Target, a bacterial Pleckstrin homology domain-containing protein from Bacillota: MQELLVKGEEAVAAYKTIRDSAVFTNKRLIVRDAQGLSGKKVEIYSLPYTSINMWSTENAGKLLDLNAEVELWTRAGHIKVNLRKGIDVRKFDRLIANAILKN

Starting design, a 74-residue minibinder: SAEAEALERMKFDVRVGVIGMARRGFTREEIEENLQKLLAYYKRRHAGMSKKSWNRLKEKFYKFLDEALAEAAQ

A model of the two together, with the target as the first chain:
Amino acid sequence: MQELLVKGEEAVAAYKTIRDSAVFTNKRLIVRDAQGLSGKKVEIYSLPYTSINMWSTENAGKLLDLNAEVELWTRAGHIKVNLRKGIDVRKFDRLIANAILKN
Amino acid sequence: SAEAEALERMKFDVRVGVIGMARRGFTREEIEENLQKLLAYYKRRHAGMSKKSWNRLKEKFYKFLDEALAEAAQ
């Protein structure tokens, strides 16, 4: 992950996903997406915050013992991120919102 | 309640998304198109919801969208 960051870029938060991770930086959201038709394809998405049009988090509400899904509608397309259980999606949601409003 | 919290989060997310798109120069029509994608996703995710409950949620969604568009125009 450190090798992907550019000069002046730093990681702000990192979340483990089912098959990989999602990292917020001061410039972008970096997502490794393990969704493939064969189930083995892994892609890395670099998503500047200004590329995110809308998003949705599957609200487990008081059910943090379930895996959560985050949907992103971006300039690059529709992206799904599967967070490991125990992660509070409200914090993830707020991080996206603040990043959009700051930029 | 869980329902009230979900509605407040939707209101916030719609507001943020609309304002963000407006700041990037999106037209009203482009913003509405993106929000329609989100609404279609909500319909699929909540397919087990009664027609009455879905219509109420949809009504709230459009109210939040209208409010956000008005704010963005200021």

The site ran along a target strand from N53 to E58, with E71 and W73 on a neighboring strand, R75 on a loop, and D93, A97, I100 and L101 on a helix. The binder met it with two helices of its own. Every structure and outcome here came from prediction, not experiment.

Each mutant was built on the template, meaning the best design so far, and compared with it. Residues belong to the binder unless marked as the target's.

## Mutant 1: positions 13, 41 and 46

D13->R + Y41->F + H46->Y raised a flag for a predicted affinity gain. On the first helix, D13 had sat near a like charge, the target's D93. Arginine formed salt bridges with the target's D93 and E58, and hydrogen bonds to its S56 and T57 backbone. F41 kept the tyrosine's packing, while Y46, on a loop, hydrogen-bonded to target E58. Turning repulsion into attraction probably helped, though no change was tested alone. This became the template.

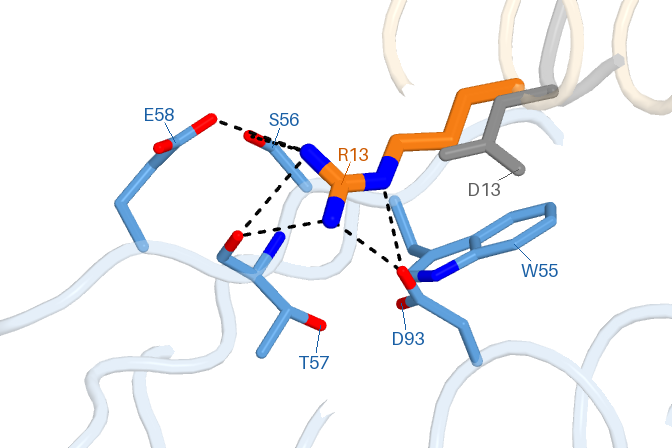
D13->R beside target W55, S56, T57, E58 and D93, with the old side chain gray, the new one orange and target residues blue. Only one of the repeated predictions is pictured each time, with dashes for its possible hydrogen bonds; only those that persist from model to model count as bonds in the text.

## Mutant 2: positions 20, 24 and 38

G20->F + R24->N + L38->F sharply weakened predicted affinity, and no reliable bound structure emerged. In the template, R24 hydrogen-bonded to the target's N53 and the backbone of its T50 and I52, a reach asparagine may lack. The new rings could also have crowded G20's spot near target I100, or L38's against target M54 and W73.

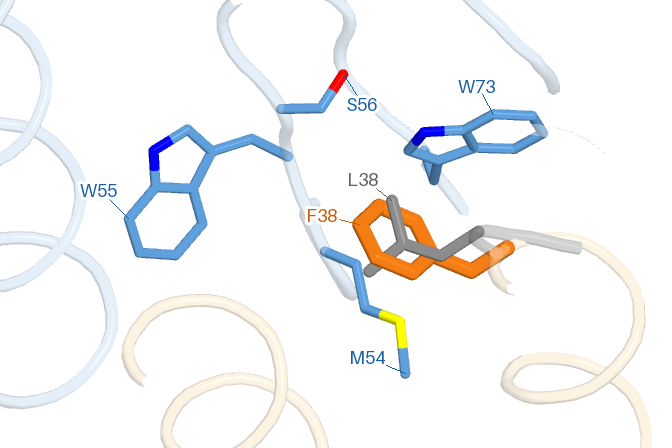
L38->F near target M54, W55, S56 and W73.

## Mutant 3: positions 26, 37 and 47

With F26->D + K37->A + A47->P, modelled binding improved greatly. F26, in the loop between the helices, had rested on target N53; aspartate instead made a salt bridge with target R75. A37 gave up most of the lysine's contact with target W73, and position 47 stayed off the interface. The new charge pair was the most visible explanation, and all three changes were carried forward.

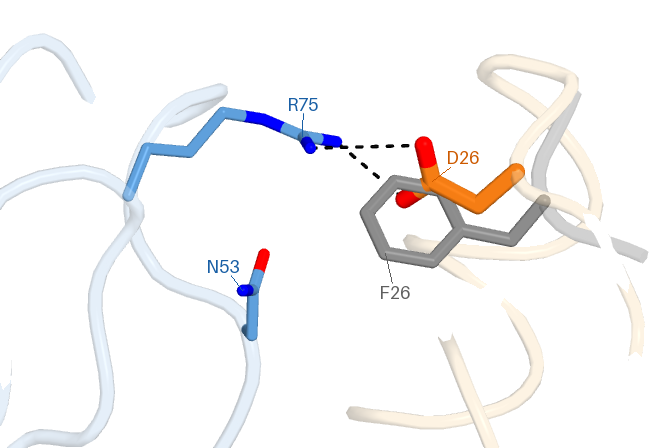
F26->D beside target N53 and R75.

## Mutant 4: positions 14, 18 and 24

According to the prediction, V14->M + V18->Y + R24->L bound far worse than the template, with no trustworthy placement on the target. Both valines had only grazed target M54, and larger residues may not have fitted. Leucine also could not supply the side-chain hydrogen bonds of R24.

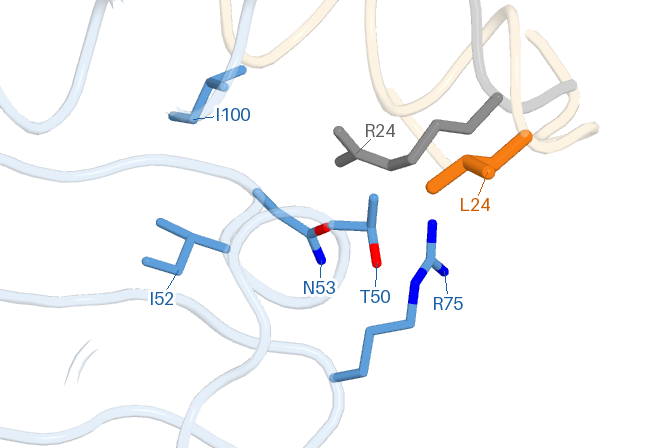
R24->L, overlaid on the template's pose, with target T50, I52, N53 and R75.

## Mutant 5: positions 13, 17 and 42

R13->Y + G17->A + Y42->N was a large loss for predicted binding. Y13 still packed on target W55 and hydrogen-bonded to target T57 and D93, but a neutral ring could not keep the salt bridge. A17 pressed on target M54, N42 largely let go of target S56, and N34 lost its hold on target N53 and M54. Both lost charge and crowding were plausible causes.

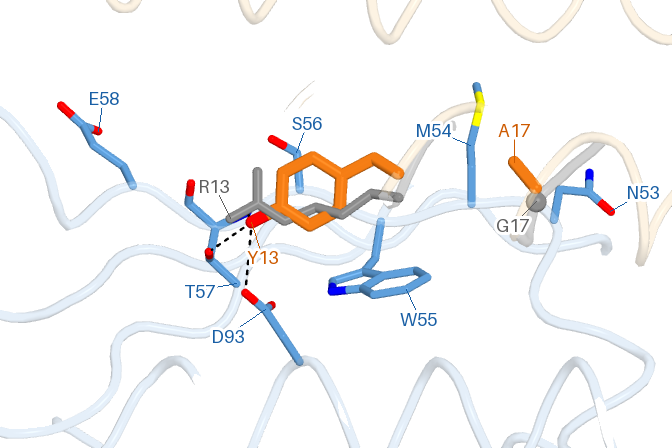
R13->Y + G17->A with target N53, M54, W55, T57 and D93.

## Mutant 6: positions 23, 34 and 41

The flag on R23->M + N34->M + F41->L was a steep predicted drop in affinity. The methionines removed hydrogen bonds from R23 to the target's L101 backbone and from N34 to the target's N53. On the second helix, F41 had spanned target E58, E71 and W73, whereas leucine reached only W73. New packing between M34 and that tryptophan apparently did not compensate.

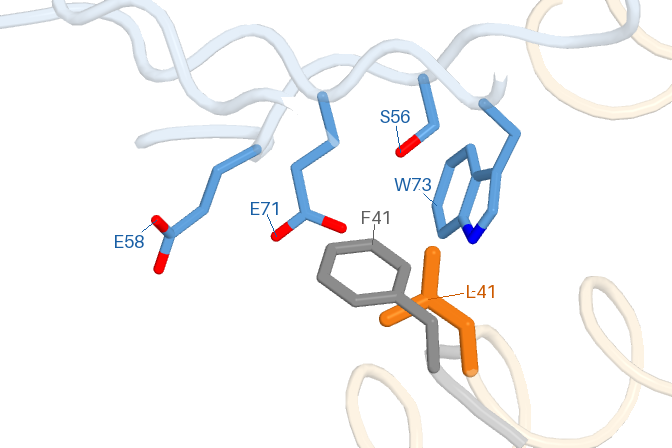
F41->L near target S56, E58, E71 and W73.

## Mutant 7: positions 13, 18 and 24

R13->L + V18->M + R24->L badly weakened computed affinity and left the binding mode uncertain. Both arginines had tied the first helix to the target through polar contacts that leucine cannot make. Their removal seemed a likelier cause than the methionine near target M54, but the effects could not be separated.

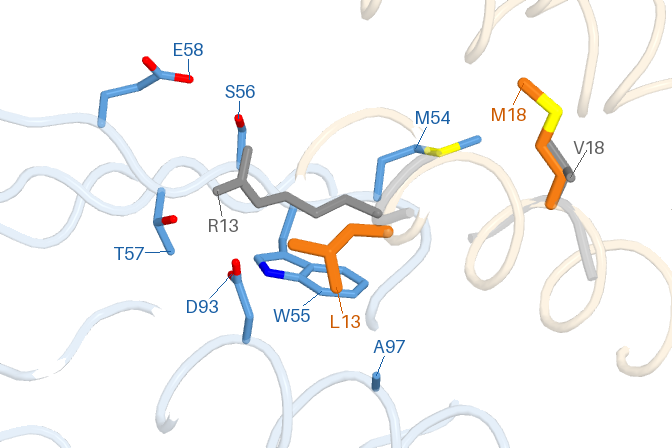
R13->L + V18->M, overlaid on the template's pose, with target M54, W55, T57, E58 and D93.

## Mutant 8: positions 9 and 17

For R9->Q + G17->M, predicted binding deteriorated severely. R9 had little target contact to lose. Methionine packed on target N53 and M54, where glycine had scarcely touched, while R13 and R24 both lost hydrogen bonds to the target. A side chain at 17 may have wedged the helix away from the strand.

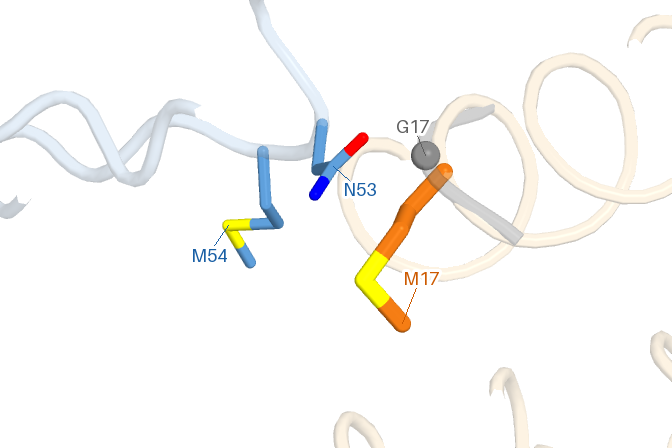
G17->M against target N53 and M54.

## Mutant 9: positions 37 and 46

The prediction had A37->S + Y46->L binding about as well as the template. Serine added a hydrogen bond to target W73, while leucine dropped the tyrosine's hydrogen bond and packing with target E58. These effects may have cancelled, or both may have been minor. Neither change was kept.

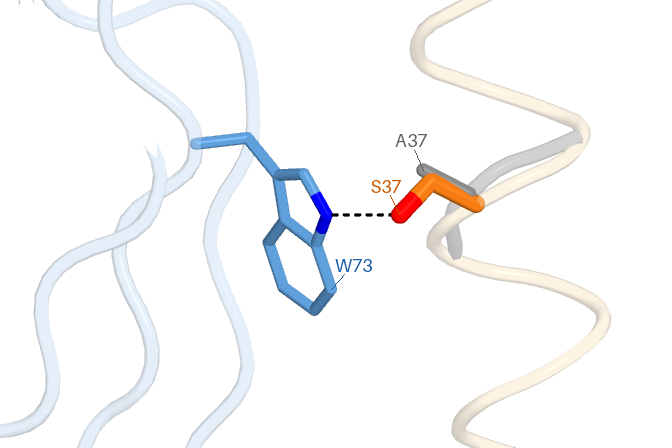
A37->S beside target W73.

## Mutant 10: positions 41, 45 and 46

F41->E + R45->S + Y46->A was a major loss for modelled binding, with no dependable complex. Glutamate put a negative charge where the ring had lain against the target's acidic E58 and E71, which probably invited repulsion. The other changes removed side chains that had hydrogen-bonded to the target's N59 backbone and E58.

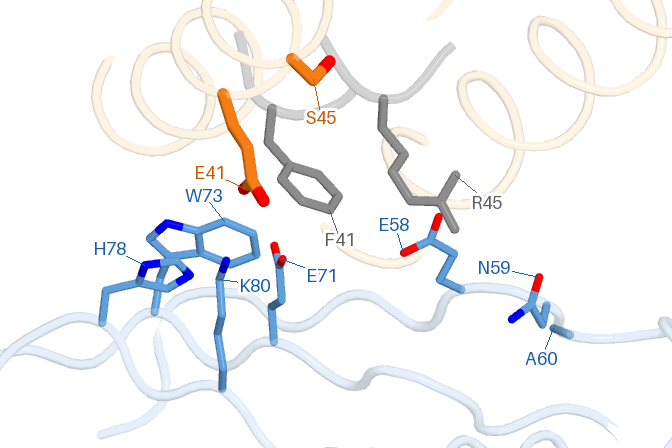
F41->E + R45->S near target E58, N59, E71 and W73.

## Mutant 11: positions 13, 21 and 42

R13->M + M21->I + Y42->F was flagged for a large predicted affinity loss, and its position on the target was unresolved. Methionine offered much of arginine's length but no charge for target D93, a likely cost. Isoleucine put a branched side chain where M21 had lain on target N53, and F42 lacked the hydroxyl that had bonded to target S56.

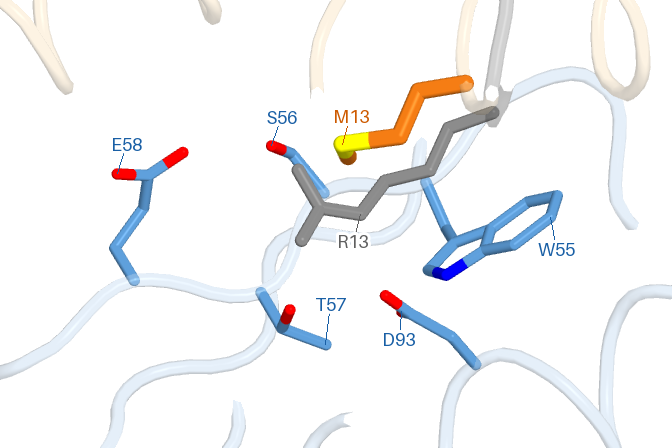
R13->M, overlaid on the template's pose, with target W55, S56, T57, E58 and D93.

## Mutant 12: positions 13 and 26

R13->E + D26->F greatly weakened expected affinity. E13 still hydrogen-bonded to the target's S56 and T57 backbone, and F26 returned to target N53. But the salt bridges to target D93 and R75 were gone, and position 13 again brought an acid to an acidic patch. That suggested charge matching mattered beyond hydrogen bonding alone.

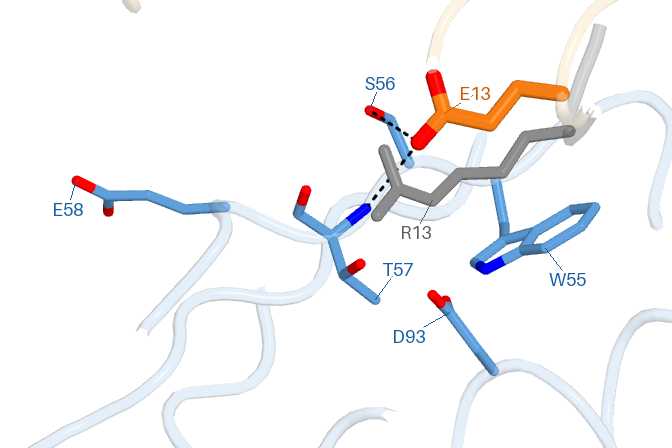
R13->E with target W55, S56, T57, E58 and D93.

## Mutant 13: positions 13, 17 and 21

With R13->L + G17->E + M21->H, computed binding fell far below the template's, and no convincing arrangement was found. Leucine removed the charge facing target D93, glutamate added bulk and charge close to target M54, and histidine replaced the flexible contact with target N53. Any of these could have contributed.

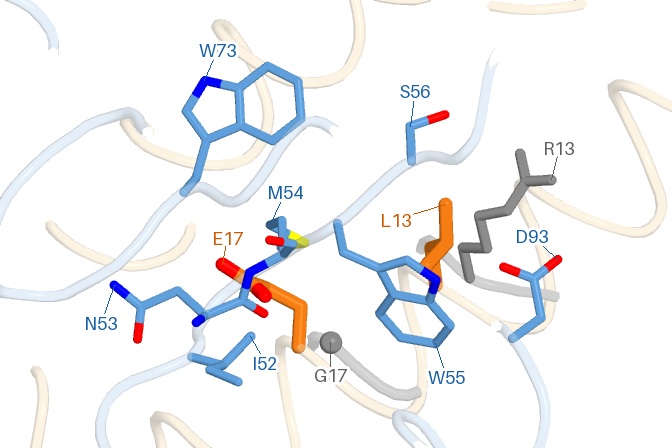
R13->L + G17->E, overlaid on the template's pose, with target N53, M54, W55 and D93.

## Mutant 14: positions 38 and 42

According to the prediction, L38->I + Y42->L bound better than the template. On the second helix, I38 kept leucine's packing on target M54 and W73, while L42 gave up contact with target S56. The gains appeared on the first helix: R9 formed a salt bridge with target E58, M10 packed on target S56, and V14 on target M54. Removing the bulky tyrosine may have let that helix settle, although Y46 lost its hydrogen bond to target E58. This became the template.

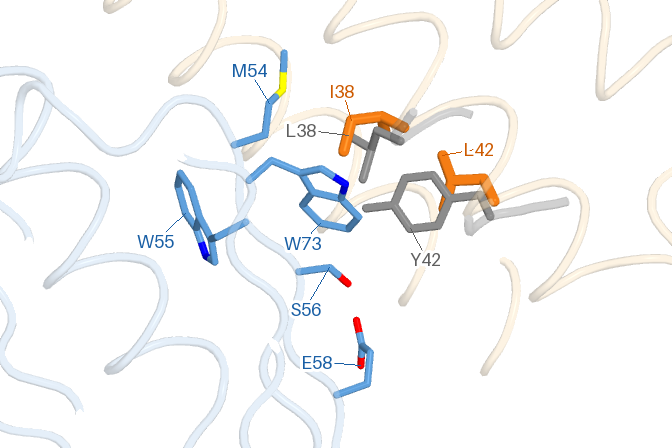
L38->I + Y42->L near target M54, S56, E58 and W73.

## Mutant 15: positions 19, 35 and 41

I19->L + L35->I + F41->V was a loss for predicted binding. L19 still packed on target L101, but I35 drew back from target M54. Valine retained only target W73 from the ring's footprint, losing the target's S56 and E71. R9 and R13 also lost their salt bridges to target E58, so thinner packing may have shifted the wider interface.

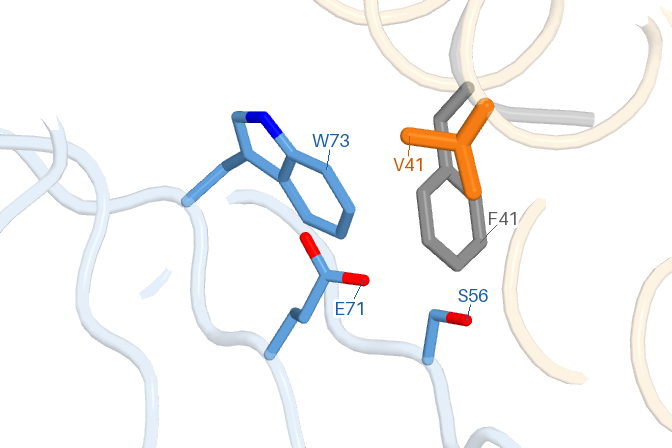
F41->V near target S56, E71 and W73.

## Mutant 16: positions 12, 23 and 38

F12->M + R23->S + I38->L drew a flag for a heavy predicted loss of affinity. Methionine did not keep F12's packing on target W55 and A97, and serine fell short of the target's L101 backbone. The salt bridges to target E58 also disappeared. Leucine at 38 packed as it had in earlier templates, making the other changes likelier causes.

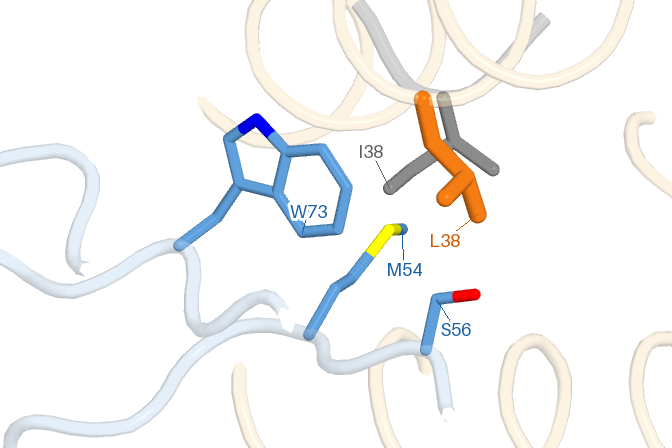
I38->L beside target M54, S56 and W73.

## What this target wants

Mutant 14 was the best design overall, with a confidently modelled interface and far better predicted binding than the start. It carried D13->R + F26->D + K37->A + L38->I + Y41->F + Y42->L + H46->Y + A47->P.

Final design: SAEAEALERMKFRVRVGVIGMARRGDTREEIEENLQAILAFLKRRYPGMSKKSWNRLKEKFYKFLDEALAEAAQ

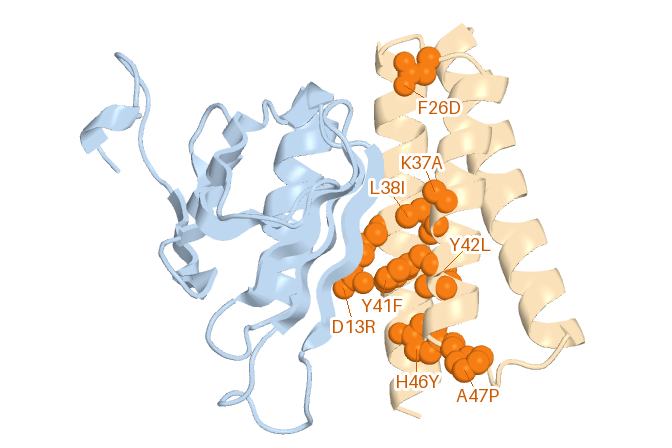
The final complex, with the target pale blue, the binder pale orange and side chains that differ from the start as orange spheres.

Because changes always came in groups, each preference is an inference. The predictions favor matched charges: arginine at 13 facing the target's D93 and E58, and aspartate at 26 facing its R75. They also favor keeping R23 and R24 to reach the target's backbone, and N34 to hydrogen-bond with its N53.

For packing, they favor F12 and V16 against the target's W55 and A97, I19 against its L101, and L35 and I38 around its M54. Position 41 appears to need an aromatic ring across the target's E71 and W73, while leucine can serve at 42 without touching the target.

The predictions argue against an acid at 13 or 41, replacing the arginines at 13, 23 and 24, and adding bulk at G17 or G20, where the binder's first helix seems to need room to lie close to the target.